# Side-chain substitutions in a nanobody against a DUF4351 protein

The starting design was a nanobody (VHH) modelled against helices of a DUF4351 domain-containing protein from Oscillatoriales. Each structure and binding outcome described here came from computation, and none from experiment.

Target sequence: MPFMTSFEIDGRLKSSRESVIAVLETRFGSVPDACQEQVNRLEDLTLLQQLLKQAVTVASIAAFEEILADI

Starting nanobody, numbered sequentially along the chain rather than by an antibody scheme: QVQLQESGGGLVQAGDSLRLSCAASGRITSIILMGWFRQAPGKEREFVAASDDTPDYADSVKGRFTISRNNAKNTVYLQMNSLKPEDTAVYYCVALVTYYDDDSGYDKIGLYWGQGTQVTVSS

Predicted complex (target, then binder):
């Protein structure tokens, strides 16, 4: 497994959070502030990648918010 | 950095089949997911199908549409059977990819869309 510095981890977290929010905006228009805040607090890259895939496939913003609530 | 090229749309009659293709090209480290959305006249763009580890479908197309991927060609397919007039839409390819970002020096995730291909199903 490749070693990552704290700068590399921070950059990937920021990009992953931005990507989740961008997908939701593309699909649903606006994203509720609370939803954005929850996504922006996440620090697990594997979880963010899973959420990114779910952001593409969920039926609604409410469905995505339910997924966030179970984390 | 990444381009998506759709093909396979057209005008067909209800009950017919069509197969859409979409090839991703450009600077790609890996493809996380490829899929399809559609937008009918006067409606919002909606999810149709996606393929990552396990195919996922919108309820309206389950059992009629099949998504598949050829990873060697960075290509996703949508086999559309038993087409209905309600399936009339512009179909858009979507891809989530990992790419190397020269400015930051890190891999990043990008979401890319194709230009769309028209599918028209007449009754």
């Amino acid at each position: 497994m490749p070693f990552m510095t704290s700068f590399e981890i921070d950059g990937r977290l920021k990009s992953s959070r931005e990507s989740v929010i961008a997908v939701l905006e593309t699909r649903f228009g606006s994203v509720p502030d609370a939803c954005q805040e929850q996504v922006n607090r996440l620090e697990d890259l594997t979880l963010l990648q899973q959420l990114l895939k779910q952001a593409v496939t969920v039926a609604s913003i409410a469905a995505f918010e339910e997924i966030l609530a179970d984390i | 950095q990444v381009q998506l090229q759709e093909s396979g749309g057209g005008l067909v009659q209800a009950g017919d089949s069509l197969r859409l293709s979409c090839a991703a090209s450009g600077r790609i480290t890996s493809i996380i997911l490829m899929g399809w959305f559609r937008q009918a006249p006067g409606k919002e763009r909606e999810f149709v199908a996606a393929s990552d580890d396990t195919p996922d479908y919108a309820d309206s197309v389950k059992g009629r549409f099949t998504i598949s991927r050829n990873n060697a060609k960075n290509t996703v397919y949508l086999q559309m059977n038993s087409l209905k007039p309600e399936d009339t839409a512009v179909y858009y390819c979507v891809a989530l990819v990992t790419y190397y970002d020269d400015d930051s020096g890190y891999d990043k995730i990008g979401l890319y869309w194709g230009q769309g291909t028209q599918v028209t199903v007449s009754s």

The nanobody's Ile32 and Leu33 (CDR1) lay against the target's Lys53, which also formed a salt bridge with Asp52 (CDR2). From CDR3, Leu96 and Ile109 met the target's Leu52, Leu111 met Val23, and Tyr106 reached Phe7 and Glu8, while the Ile109 backbone hydrogen-bonded to Ser19. The framework contributed too, with Phe37 on the target's Arg27 and Val56, Phe47 on Thr57, and Trp113 on Thr26.

Each candidate was made from, and compared with, the best design up to that point, called the parent sequence.

## Candidate 1: D53E

D53E, in CDR2, left predicted binding essentially unchanged. Asp53 had only grazed the target's Lys53, and the longer glutamate found no lasting partner. The substitution was not kept.

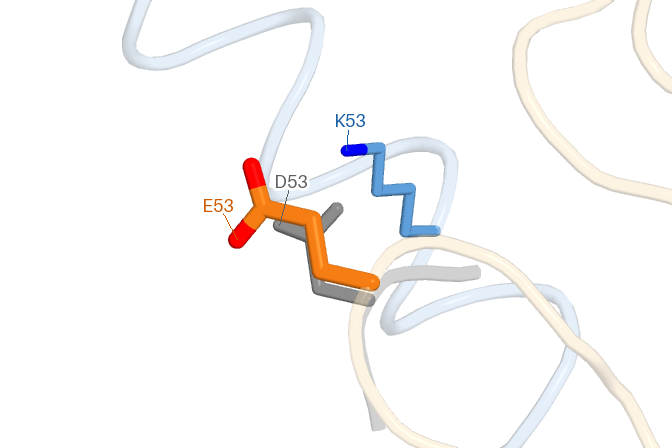
D53E beside the target's Lys53, with the old side chain gray, the new one orange and target residues blue. In every panel, a dashed line is a polar contact in that particular model; the text follows the consensus of the predictions, so the two can differ.

## Candidate 2: L33Y and L96W

Together, L33Y and L96W were predicted to weaken binding. Leu33 had rested on the target's Lys53 and Leu96 on its Leu52, but the candidate could not be placed reliably. Two bulky aromatics may have crowded the interface, though neither could be blamed individually. Both leucines stayed.

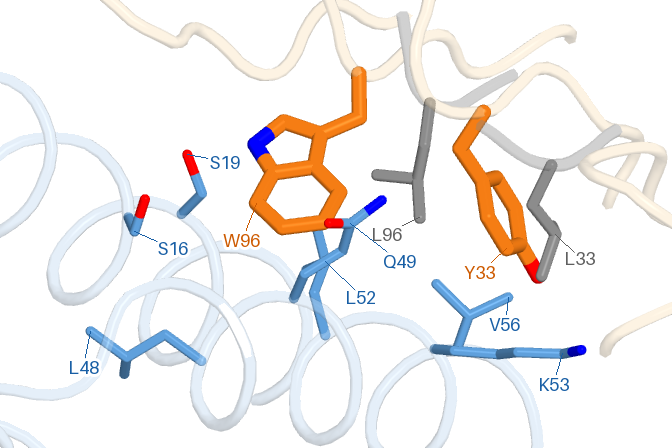
L33Y and L96W with target residues including Ser19, Leu52, Lys53 and Val56.

## Candidate 3: L111F

With L111F, in CDR3, predicted binding was improved. Leucine had contacted the target's Val23, whereas phenylalanine also reached Thr26 and Val56. The broad, nonpolar ring probably covered more of this largely hydrophobic patch. This candidate became the parent sequence.

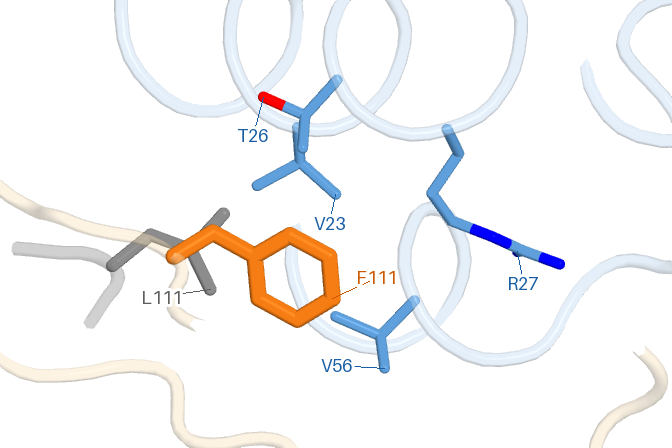
L111F with the target's Val23, Thr26, Arg27 and Val56.

## Candidate 4: L33V and D56V

The combination of L33V and D56V was computed to be unfavorable. Val33 still met the target's Lys53, as leucine had. In CDR2, Asp56 had brushed the target's Thr57, and Val56 made no consistent contact. These small differences did not explain the result, and neither substitution was retained.

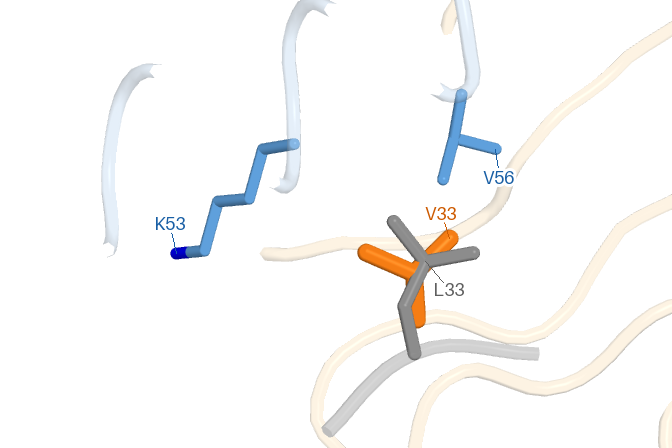
L33V with the target's Lys53 and Val56.

## Candidate 5: D53E

D53E, now in the Phe111 background, again made little difference to predicted binding. The faint contact between Asp53 and the target's Lys53 disappeared as before, suggesting that extra reach offered nothing in this pose. Asp53 remained.

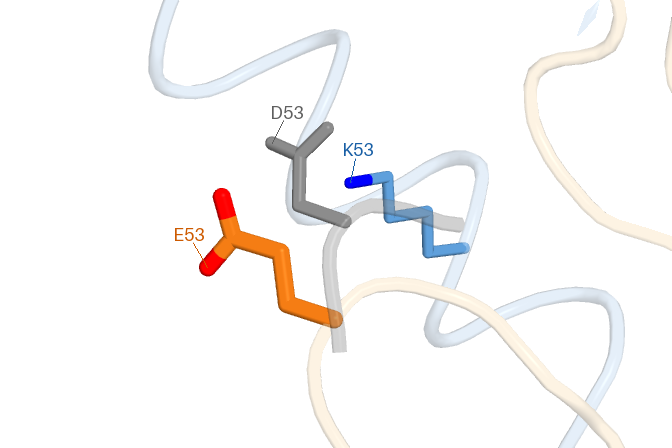
D53E near the target's Lys53.

## Candidate 6: L96I and Y106W

Predicted binding was reduced by L96I with Y106W, both in CDR3. Ile96 kept the target's Leu52 and added Lys53 and Val56. Trp106 lay on the target's Phe7 and Glu8, whereas the parent's Tyr106 had settled on Ser15. Meanwhile, the nanobody's Ile109 lost its packing against Ser19 and Leu52. The new contacts may have come at the expense of the loop's overall fit, and the pair was dropped.

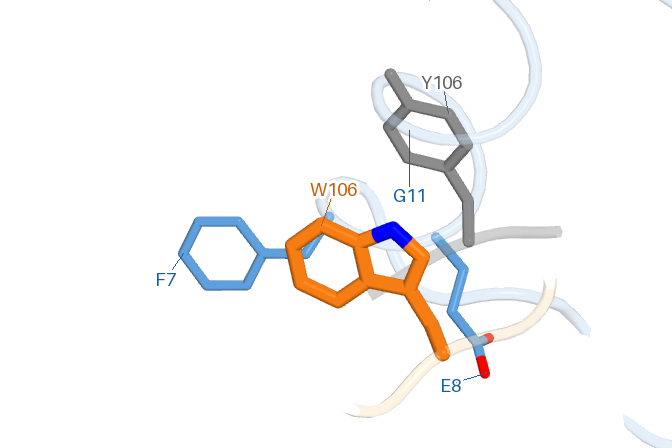
Y106W with the target's Phe7, Glu8 and Gly11, the old binder superimposed on the new pose.

## Candidate 7: L33W

L33W was predicted to weaken binding sharply. Tryptophan lay on the target's Val56 instead of Lys53, and the nanobody's Asp52 lost both its packing and its salt bridge with that lysine. Ile109 also left the target's Ser19, although Tyr106 gained Arg12. The large indole ring apparently disturbed contacts well beyond its own position, so Leu33 was retained.

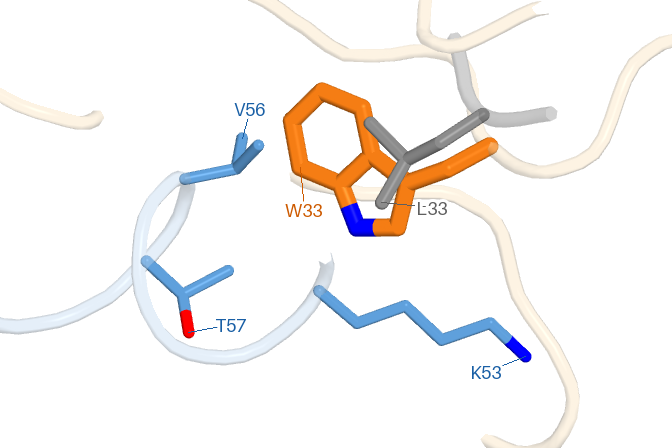
L33W with the target's Lys53, Val56 and Thr57.

## Candidate 8: F111Y

F111Y was computed to be unfavorable. Tyrosine preserved the ring's contacts with the target's Val23 and Thr26 but not with Val56. It differs from phenylalanine only by a hydroxyl, which is costly to bury without a hydrogen-bond partner and probably suited this patch poorly. The parent sequence kept Phe111.

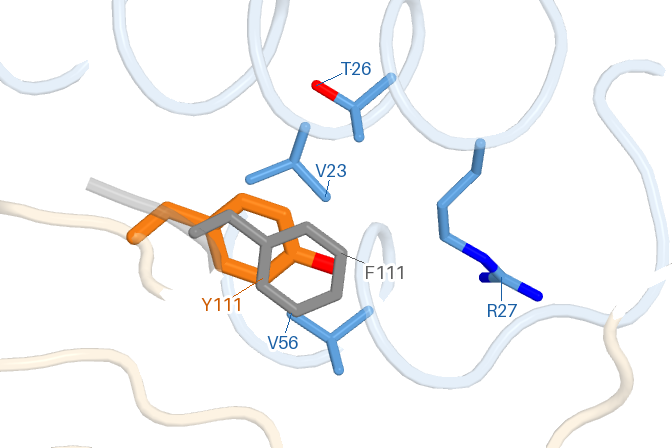
F111Y with the target's Val23, Thr26, Arg27 and Val56.

## Candidate 9: D52E

After D52E, predicted binding was about the same. Both acids lay against the target's Lys53 and formed a salt bridge with it, the flexible lysine presumably accommodating either length. The substitution was not adopted.

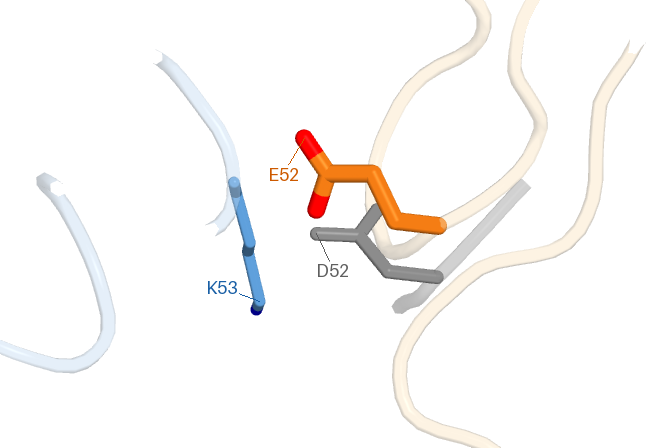
D52E with the target's Lys53.

## Candidate 10: L33P and D52V

L33P together with D52V was predicted to strengthen binding. The pose shifted, and Pro33 had no stable contact where leucine had met the target's Lys53. Val52 gave up the salt bridge but nestled against the target's Leu52 and Lys53, while the neighboring Asp53 took over the charge pairing. The nanobody's Met34 gained the target's Leu52 and Val56, which Ile109 and Phe111, respectively, lost.

Lysine has a hydrocarbon stem beneath its charged tip, so a nonpolar residue next to an acid plausibly suited both parts. This comparison alone could not separate the substitutions, and both entered the parent sequence.

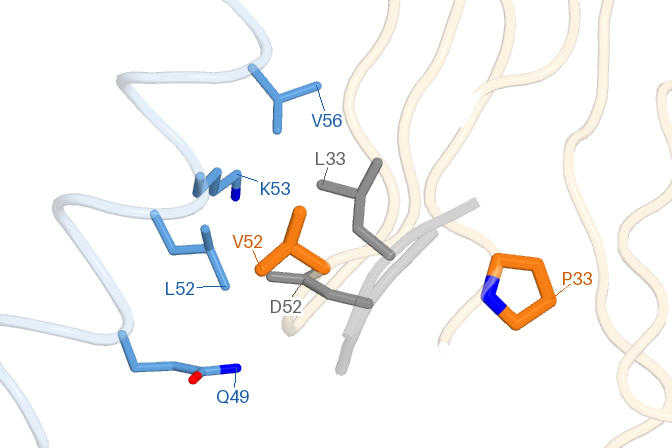
L33P and D52V with the target's Gln49, Leu52, Lys53 and Val56, the old binder superimposed on the new pose.

## Candidate 11: D56Y and G110Y

Predicted binding was greatly reduced by D56Y with G110Y. Tyr56 lay against the target's Lys53, as Asp56 did in the parent. In CDR3, Gly110 had skimmed the target's Ala22, but Tyr110 found no regular partner. The nanobody's Met34 lost the target's Leu52 and Val56, and Val52 also lost Leu52. Added bulk or the loss of glycine's flexibility may have disturbed the fit. Both substitutions were discarded.

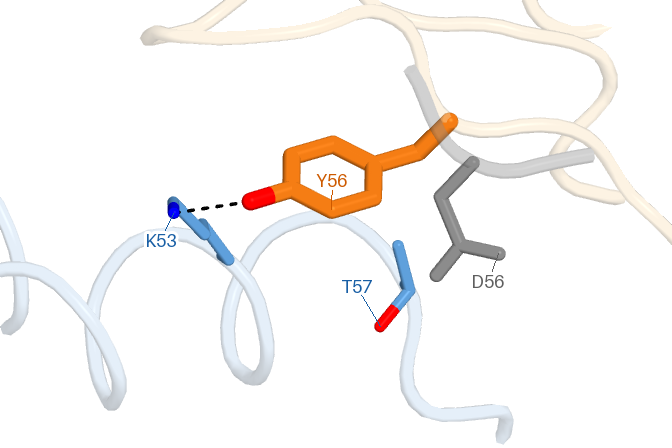
D56Y with the target's Lys53 and Thr57.

## Candidate 12: I109V

I109V was computed to be roughly neutral. Isoleucine had rested on the target's Ser15 and Glu18, and the shorter valine met Ser19 instead. This polar stretch of helix seemed to accept either branched side chain. Ile109 stayed.

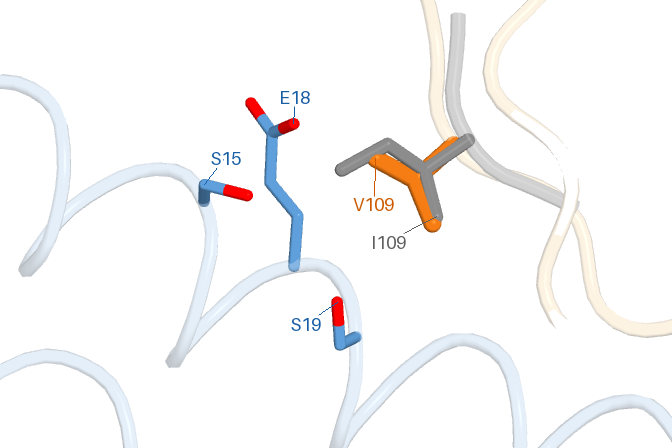
I109V with the target's Ser15, Glu18 and Ser19.

## Candidate 13: L96P

L96P was predicted to weaken binding severely. Leu96 had contacted the target's Ser19 and Leu52, and with proline no dependable pose emerged. Proline lacks both leucine's reach and a backbone NH, so it may have removed packing and distorted the base of CDR3. It was not carried forward.

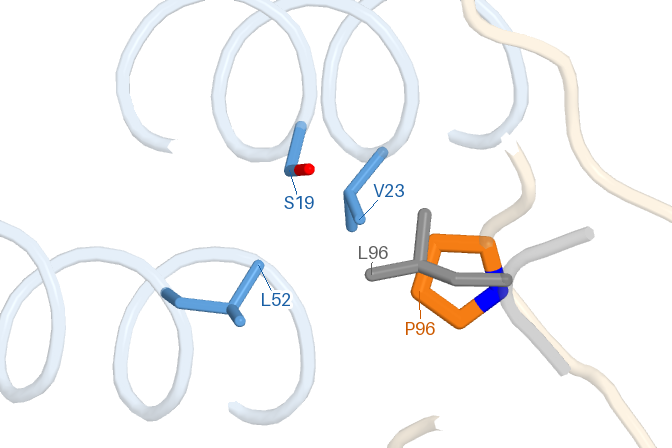
L96P with the target's Ser19, Val23 and Leu52, the variant superimposed on the earlier design's pose.

## Candidate 14: T54R and D56N

The CDR2 pair T54R and D56N was computed to be unfavorable. Thr54 had hydrogen-bonded to the target's Lys53, whereas Arg54 brought a positive charge close to it. Asn56 maintained aspartate's contact with that lysine but lacked its negative charge. The nanobody's Met34 also lost the target's Leu52 and Val56. Poorer electrostatics were a likely cause, though the share of each substitution was unknown, and neither was kept.

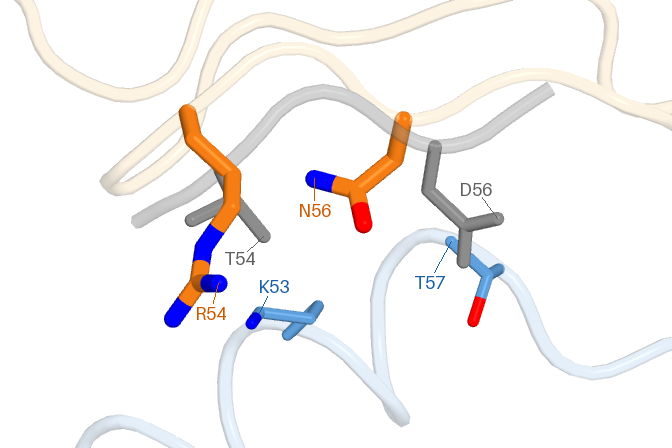
T54R and D56N with the target's Lys53 and Thr57.

## Candidate 15: P33L

Predicted binding was improved by P33L, which restored the original CDR1 residue. Proline had lacked a steady partner, while leucine reached the target's Val56, and Leu96 gained Val23. This apparently outweighed Met34 losing the target's Leu52 and Val56, and Val52 losing Leu52.

The candidate became the parent sequence. It differed from candidate 3 only by D52V, so the earlier paired gain could now be attributed to the valine.

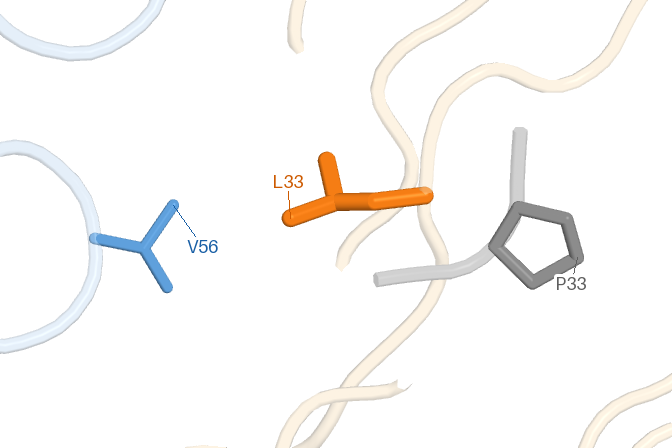
P33L with the target's Val56.

## Candidate 16: V52A and P55T

V52A with P55T, both in CDR2, greatly reduced predicted binding. Ala52 still touched the target's Lys53, and neither Pro55 nor Thr55 held a target contact. The pose moved, however: the nanobody's Leu96 lost Ser19 and Val23, and Phe47 lost Val56, although Ile109 gained Ser19 and Phe111 gained Val56. A smaller side chain, a less rigid loop, or both may have unseated the nanobody. The pair was rejected.

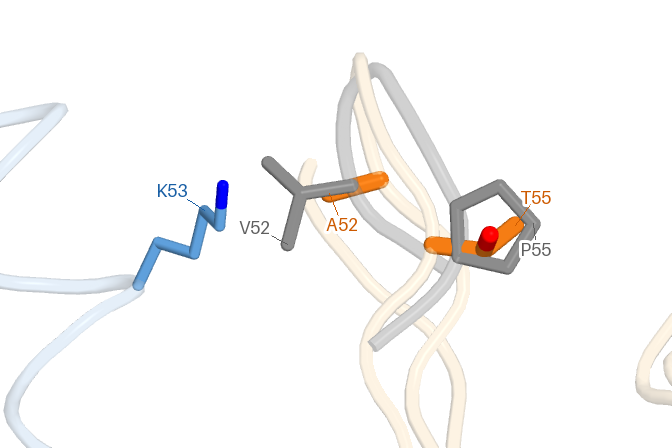
V52A and P55T with the target's Lys53, the old binder superimposed on the new pose.

## The resulting design

Candidate 15 was the best overall. It differed from the start by D52V and L111F, its interface was modelled with confidence, and its predicted binding was much improved.

Final sequence: QVQLQESGGGLVQAGDSLRLSCAASGRITSIILMGWFRQAPGKEREFVAASVDTPDYADSVKGRFTISRNNAKNTVYLQMNSLKPEDTAVYYCVALVTYYDDDSGYDKIGFYWGQGTQVTVSS

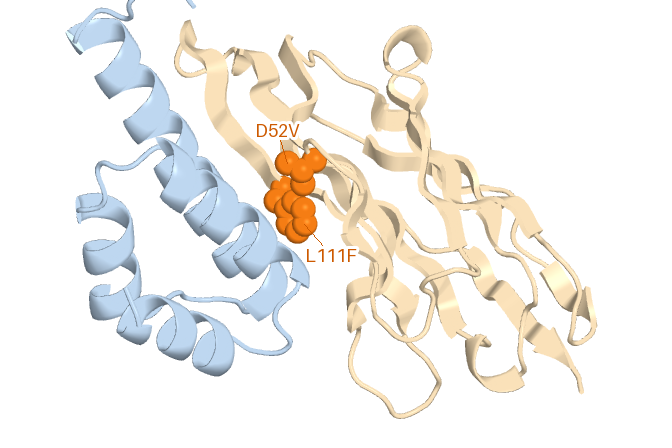
The whole final complex, with the target pale blue, the binder pale orange and side chains that differ from the start as orange spheres.

## What the target wants from a binder

The predictions favored nonpolar coverage of the target's helices. The nanobody's Phe111 lay on Val23, Thr26 and Arg27, and Leu96 spanned Ser19, Val23 and Leu52. Leu33, Phe37 and Phe47 converged on the target's Val56, with the two rings also reaching Arg27 and Thr57, respectively. At the target's Lys53, the preferred arrangement was packing from Val52 and a salt bridge from Asp53. Binder position 109 accepted isoleucine or valine.

The predictions argued against tryptophan or proline at binder position 33, proline at 96, and tyrosine at 111. Less certainly, because the evidence came from paired substitutions, they also disfavored added bulk at 96 or 110, shrinking Val52, and placing positive charge beside the target's Lys53.